# Side-chain substitutions in a minibinder against an archaeal protein adenylyltransferase

A surface that mixes exposed hydrocarbon with charged groups poses a double problem: a binder must cover the nonpolar side chains while leaving nearby charges either paired or in contact with water. The target here, an archaeal protein adenylyltransferase, presented such a site, with phenylalanine and methionine on a helix, flanked by arginines and acidic residues.

Target sequence: MIAAKIILLYEIPWWGAVLKAIEILRDHEQEIKRRFAVRRIGLFGSFVRGEETKESDIDILVEFEDPTFRNFMNLAFYLEDIFSRRVDLLTPEGISHRIRPYVEKEVVWAD

Starting minibinder, 73 residues: MDKRLEEMFSYAEKAFNSFYKYFEENNKRLRITYDPIRDIFRDFKRKFPGDSDKEERLMYKAYDFMLKFFSSQ

In silico complex, binder last:
Amino acid sequence: MIAAKIILLYEIPWWGAVLKAIEILRDHEQEIKRRFAVRRIGLFGSFVRGEETKESDIDILVEFEDPTFRNFMNLAFYLEDIFSRRVDLLTPEGISHRIRPYVEKEVVWAD
Amino acid sequence: MDKRLEEMFSYAEKAFNSFYKYFEENNKRLRITYDPIRDIFRDFKRKFPGDSDKEERLMYKAYDFMLKFFSSQ
């Protein structure tokens, strides 16, 4: 049973991309927290649902300790540099009530 | 970051902070619609009319952030 679930996960090619993206976030997490006053950061959206295309933006959820415009914008451009692709950065304040349960269920936090 | 992108960054930051202060002073009771924020970014485009891809992305990210931030309040 458990071995079959592990095999099915490896047969889903987008999990490799998700795990790599999370590892990139983890590798930069201390700098992200220090430079941009971030409390935690994670992936969500089409990327984690396996609906991503190579042209899709990476959907990232961030919780700031100090939510300023400059911290938000600088983090967004920083993330685009380390991922080498466009990033759609969202804060909890930006989540509409309608979609919040779906985002909370699917988000993969870097830690 | 080049000098023009930094000028645009500072402009957008000032616009955000000014609108946030106005929003807070009105006890968050404003019916925030796209119109006031759209007008701010219409003026932003007028002030910085020539766009590279990076300048256009900066404008759209700032606009999108303001819309989401104030519409969820």

All structures were predicted, and all effects on binding were computed from them rather than measured. The binder faced the site with its first and third helices. Each new design was made from, and compared with, the best one so far, termed the incumbent.

## Lys61Leu

Predicted binding was stronger with Lys61Leu, and this design became the incumbent. On binder helix 3, the lysine had lain against target Met73, Ala76 and Phe77, formed a salt bridge with Glu80 and hydrogen-bonded to the Val87 backbone. Leucine kept only the contacts with Met73 and Phe77. The polar interactions may not have repaid the cost of partly burying a charge beside these hydrophobic residues.

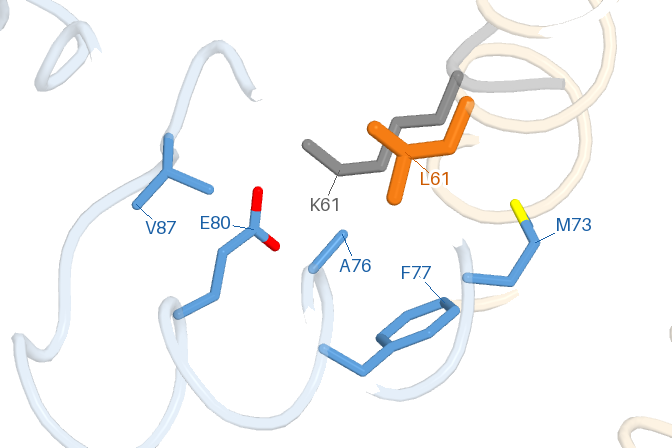
Lys61Leu, with the old side chain in gray, the new one in orange, and target Met73, Ala76, Phe77, Glu80 and Val87 in blue. Here and below, any dashes link polar atoms that lie close in one sampled model; the description keeps to bonds found in a majority of the models.

## Glu13Ala

The Glu13Ala design ranked far lower than the incumbent. Glu13, on binder helix 1, had touched target Phe69 and formed a salt bridge with Arg70, whereas the mutant could not be placed reliably on the target. Alanine lacks both the reach and the charge of glutamate, and either loss could have contributed.

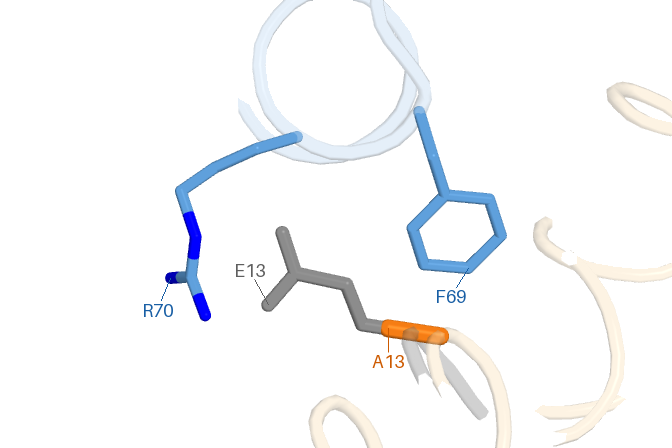
Glu13Ala superimposed on the incumbent's pose, beside target Phe69 and Arg70.

## Ala12Leu

Ala12Leu left predicted binding essentially unchanged and was not kept. Both side chains reached target Phe69 from helix 1. Elsewhere, binder Glu13 gained packing against target Arg70 and binder Met66 against target Phe69, while binder Leu58 lost target Met73. The extra bulk seemed to redistribute packing without improving it.

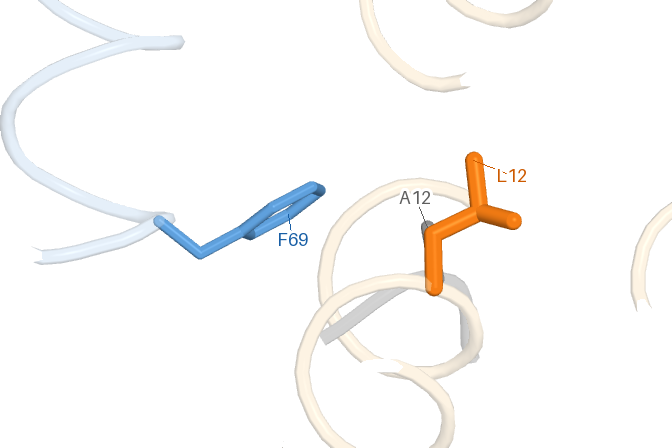
Ala12Leu next to target Phe69.

## Arg57Tyr

With Arg57Tyr, the design scored far below the incumbent. From helix 3, the arginine had formed a salt bridge with target Glu80, hydrogen-bonded to the Val87 backbone and rested against Arg86 despite their like charges. Tyrosine gave no dependable model of the complex. Any relief from charge repulsion was probably outweighed by losing the polar interactions of the guanidinium group.

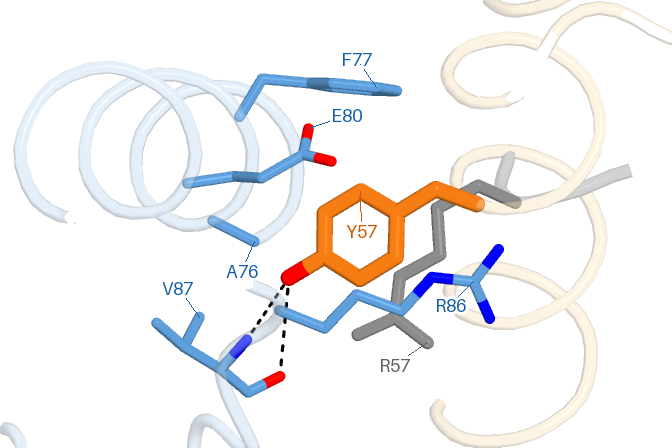
Arg57Tyr among target Ala76, Phe77, Glu80, Arg86 and Val87.

## Leu61Ile

The Leu61Ile design ranked about level with the incumbent, so leucine stayed. Isoleucine preserved the contacts with target Met73 and Phe77 and added Ala76, while binder Glu13 gained packing against target Arg70. This position apparently accepted either branching pattern in an aliphatic side chain of this size.

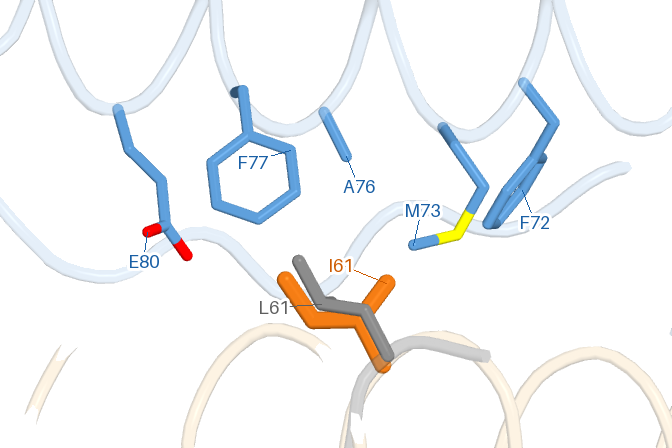
Leu61Ile with target Phe72, Met73, Ala76, Phe77 and Glu80.

## Phe9Gly

Predicted binding was far weaker after Phe9Gly. The ring on helix 1 had spanned target Phe69, Arg70, Met73 and Asn74, and without it the binder's placement became uncertain. Glycine offers no side chain to cover that surface, and its flexibility may also have destabilized the helix.

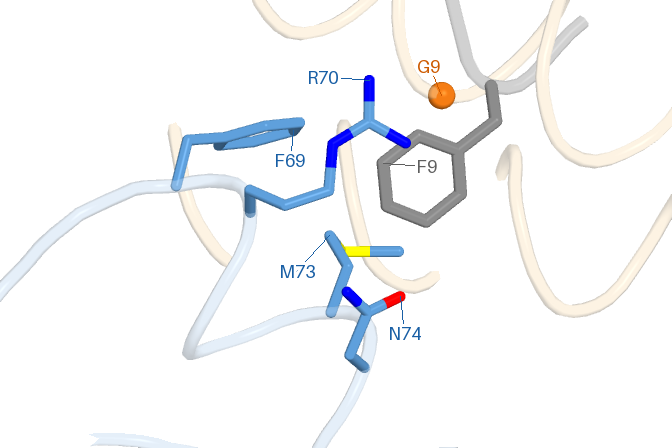
Phe9Gly opposite target Phe69, Arg70, Met73 and Asn74.

## Glu13Arg

Glu13Arg ranked far below the incumbent. The glutamate that had touched target Phe69 and paired with Arg70 gave way to a positive residue, and no credible bound arrangement emerged. Repulsion from Arg70 was a plausible cause. Taken with the alanine result, this suggested that a long side chain could not substitute for the carboxylate.

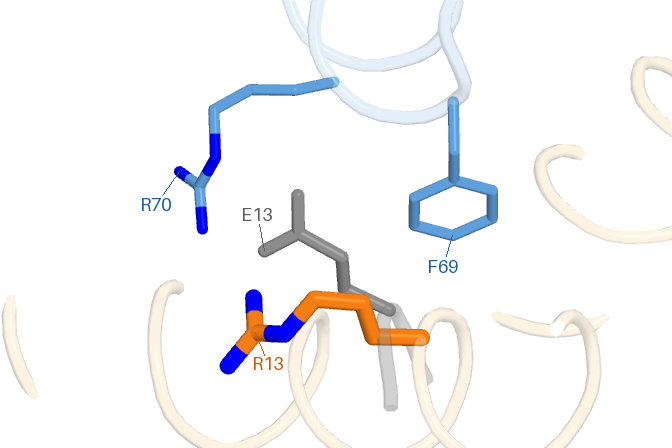
Glu13Arg overlaid on the incumbent's pose, with target Phe69 and Arg70.

## Phe65Leu

The Phe65Leu design was predicted to bind more weakly and was set aside. On helix 3, leucine still met target Phe69 and Phe72, as phenylalanine had, so the identity of the partners did not explain the decline. A broad aromatic face may have fitted these rings more closely than a smaller, branched group.

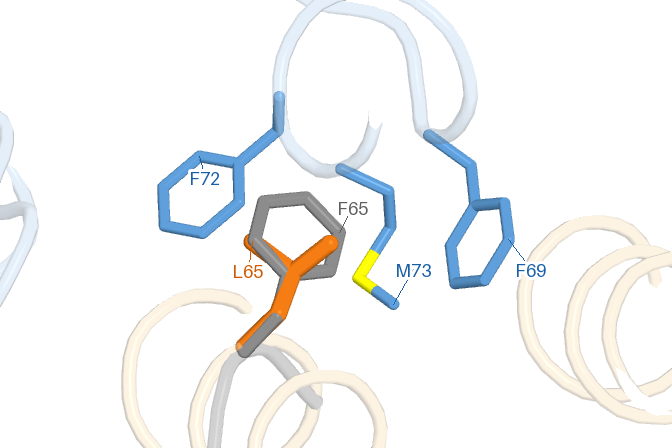
Phe65Leu beside target Phe69, Phe72 and Met73.

## Glu13Asp, Phe16Leu and Arg57Gln

Together, Glu13Asp, Phe16Leu and Arg57Gln scored far below the incumbent, and the complex could not be modelled with confidence. Aspartate shortened the acid that had paired with target Arg70, leucine replaced a helix 1 ring lying against target Phe69, and glutamine removed the charge facing target Glu80. Each was a plausible liability, but their effects could not be separated.

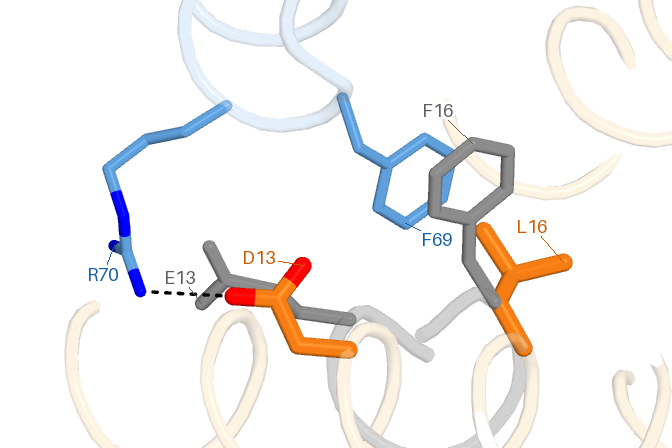
Glu13Asp and Phe16Leu near target Phe69 and Arg70.

## Arg57Leu

Arg57Leu made predicted binding far weaker and left the binding mode unresolved. Leucine could reproduce neither the salt bridge to target Glu80 nor the hydrogen bond to the Val87 backbone, a limitation consistent with the tyrosine result. Exchanging a basic residue for leucine had helped at binder position 61, but the benefit did not extend one helical turn away.

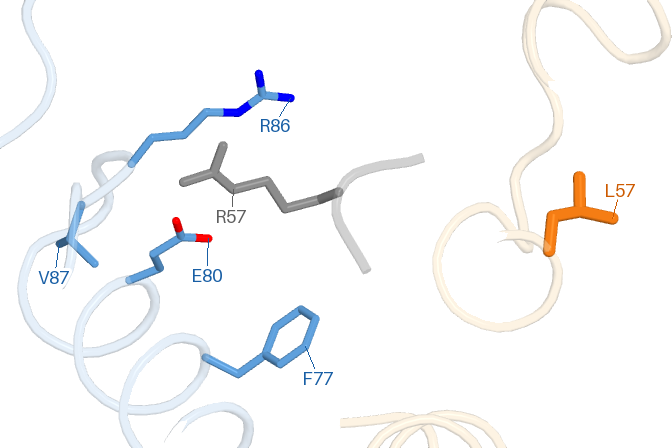
Arg57Leu placed on the incumbent's pose, with target Phe77, Glu80, Arg86 and Val87.

## Phe16Val

The design carrying Phe16Val ranked far lower. Although binder Phe16 had contacted only target Phe69, its replacement left no well-defined complex. Valine may have been too short to reach that ring, and its β-branched shape is also poorly suited to helices.

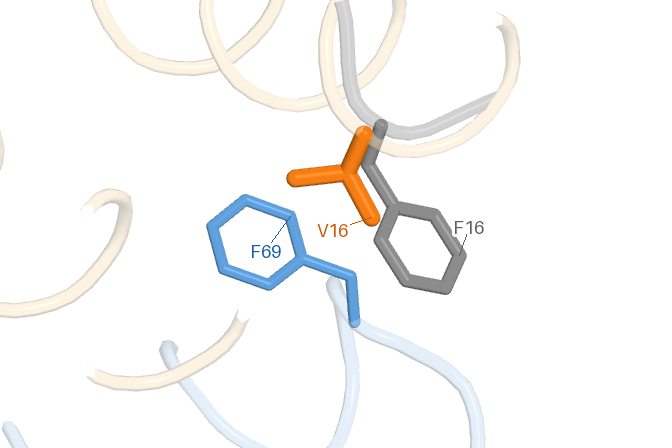
Phe16Val facing target Phe69.

## Phe9Met

Phe9Met was predicted to bind far more tightly and became the incumbent. Methionine retained target Arg70 and Met73, gave up Phe69 and Asn74, and reached Phe77. The neighboring binder Ser10 also gained a hydrogen bond to target Arg70. Read alongside the glycine result, this suggested that position 9 needed hydrophobic bulk, and that a flexible chain followed the surface better than a rigid ring.

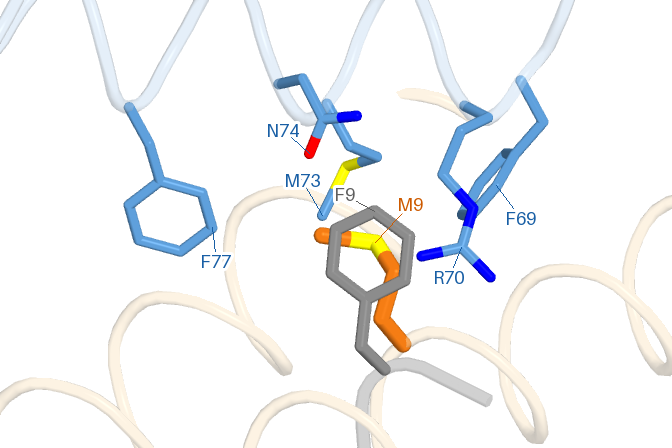
Phe9Met among target Phe69, Arg70, Met73, Asn74 and Phe77.

## Phe16Trp, Asp53Pro and Gln73Glu

The combination of Phe16Trp, Asp53Pro and Gln73Glu scored above the incumbent, and all three mutations were carried forward. Tryptophan presented a larger ring to target Phe69. Position 53, in helix 3, had no persistent target contact before or after. At the binder's C-terminus, Gln73 had only grazed target Glu93, whereas Glu73 hydrogen-bonded through its backbone to target His97.

Elsewhere, binder Met9 gained contact with target Phe69, the binder's own Phe69 met target Glu93, and binder Ser72 moved its hydrogen bond from the backbone of target Glu93 to that of Gly94. Broader aromatic packing or a better-seated tail could have helped, but no single mutation could be credited.

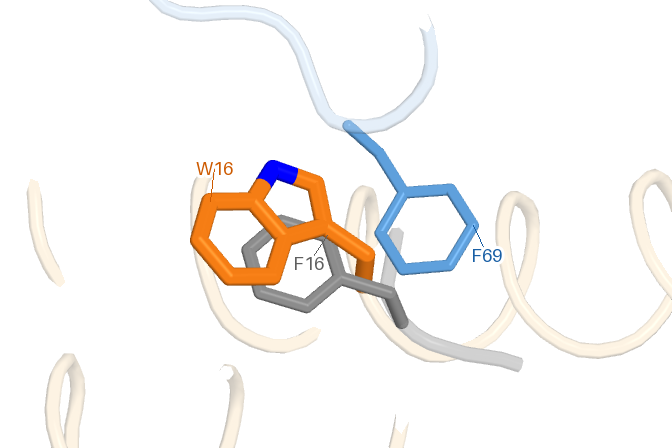
Phe16Trp against target Phe69.

## Leu5Phe, Glu13Ala and Ser72Ala

Predicted binding was far weaker when Leu5Phe, Glu13Ala and Ser72Ala were combined, and no trustworthy placement was obtained. Leu5, on helix 1, had made no lasting target contact. Glu13 had engaged target Phe69 and Arg70, while Ser72, in the binder's tail, had hydrogen-bonded to the backbones of target Gly94 and Ser96. Glu13Ala had been very damaging alone and might have sufficed here, so the effects of the other mutations remained unknown.

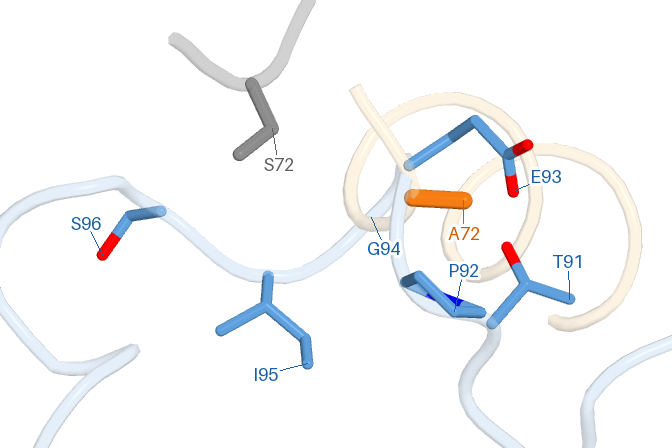
Ser72Ala superimposed on the incumbent's pose, along the target segment from Thr91 to Ser96.

## Ala12Leu alongside Met9 and Trp16

Introduced into the current incumbent, Ala12Leu ranked lower. Position 12 still touched target Phe69, and binder Met1 and Leu61 gained target Phe77 and Ala76, respectively. However, binder Phe69 lost target Glu93, and binder Ser72 lost its packing and hydrogen bond with target Gly94. The larger residue may have shifted the binder enough to loosen its tail, making a previously neutral mutation costly.

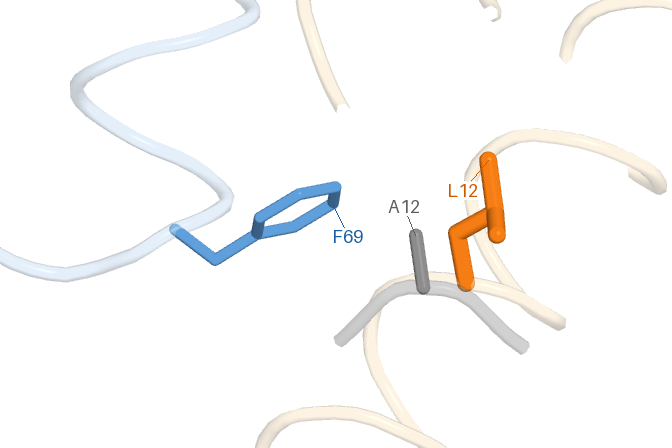
Ala12Leu in this background, beside target Phe69.

## Ala62Thr

The Ala62Thr design was predicted to bind far more weakly. On helix 3, alanine had sat against target Phe69 and Met73, whereas threonine kept only Phe69. Binder Met9, Leu58 and Phe69 also lost target Phe69, Met73 and Glu93, respectively. New contacts, including binder Arg57 with target Phe77 and binder Phe65 with target Met73, did not compensate. A branched, polar side chain probably fitted poorly in this close hydrophobic space.

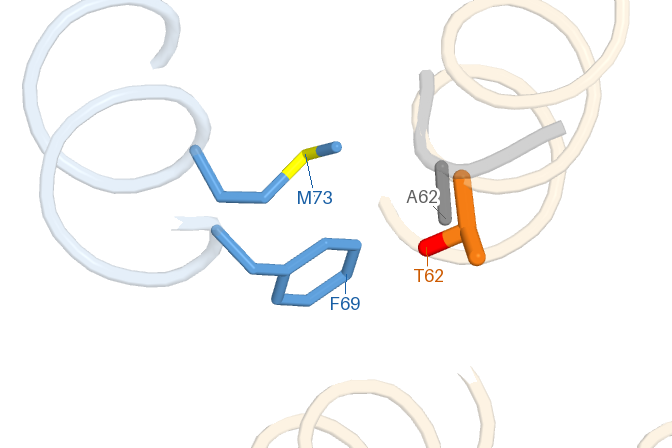
Ala62Thr with target Phe69 and Met73.

## Ile32Val, Phe65Met and Phe69Tyr

The design combining Ile32Val, Phe65Met and Phe69Tyr scored below the incumbent. Loop position 32 made no consistent target contact with either side chain. Met65 kept target Phe72 but exchanged target Phe69 for Met73, and Tyr69 added target Phe72 to its contact with Glu93. Binder Leu61 gained target Ala76, while binder Lys68 and Ser72 lost target Leu90 and Gly94, respectively. The decline echoed the earlier removal of the ring at position 65, although this design did not isolate that cause.

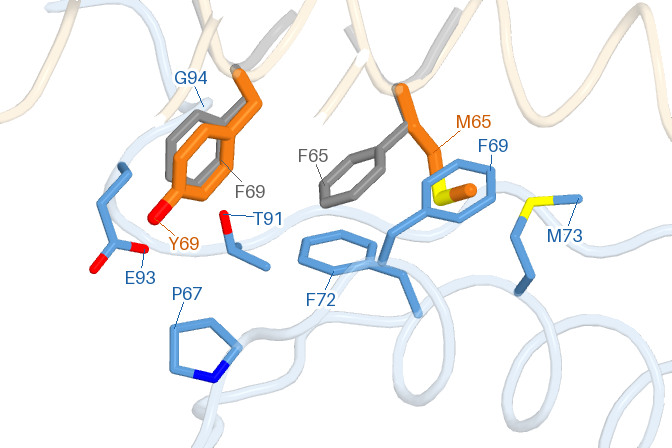
Phe65Met and Phe69Tyr with target residues including Phe69, Phe72, Met73 and Glu93.

## The final design and the preferences of the site

The best design carried Phe9Met, Phe16Trp, Asp53Pro, Lys61Leu and Gln73Glu. It ranked far higher than the starting design, and its interface was predicted with confidence.

Final sequence: MDKRLEEMMSYAEKAWNSFYKYFEENNKRLRITYDPIRDIFRDFKRKFPGDSPKEERLMYLAYDFMLKFFSSE

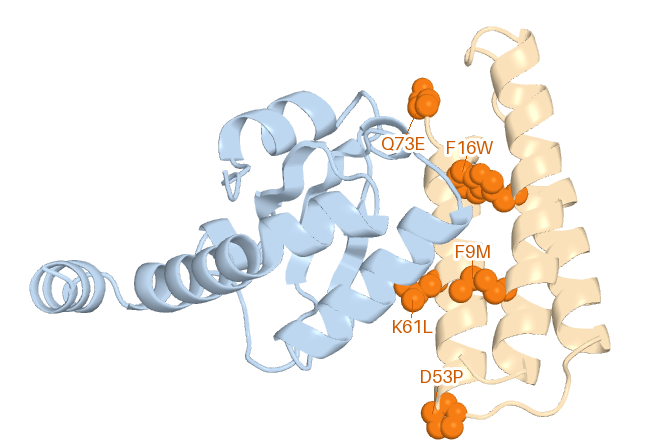
The whole final complex, with the target in pale blue, the binder in pale orange and the side chains that differ from the start as orange spheres.

The predictions favored a closely fitted hydrophobic face over target Phe69, Phe72, Met73 and Phe77. On the binder, this meant flexible methionine at position 9, aromatic rings at 16 and 65, leucine or isoleucine at 61, and small alanines at 12 and 62. Around that face, they favored glutamate at binder position 13 to pair with target Arg70, and arginine at 57 to engage target Glu80 and the Val87 backbone. The final model also paired binder Glu6 with target Arg70 and binder Lys68 with target Asp88, and hydrogen-bonded the tail to target Gly94, Ser96 and His97, although these interactions were never tested in isolation.

The predictions argued against removing or reversing the charge at binder position 13, placing tyrosine or leucine at 57, stripping the side chain from 9, replacing the rings at 16 or 65 with smaller aliphatic groups, and enlarging the alanines to threonine at 62 or, in the final background, leucine at 12.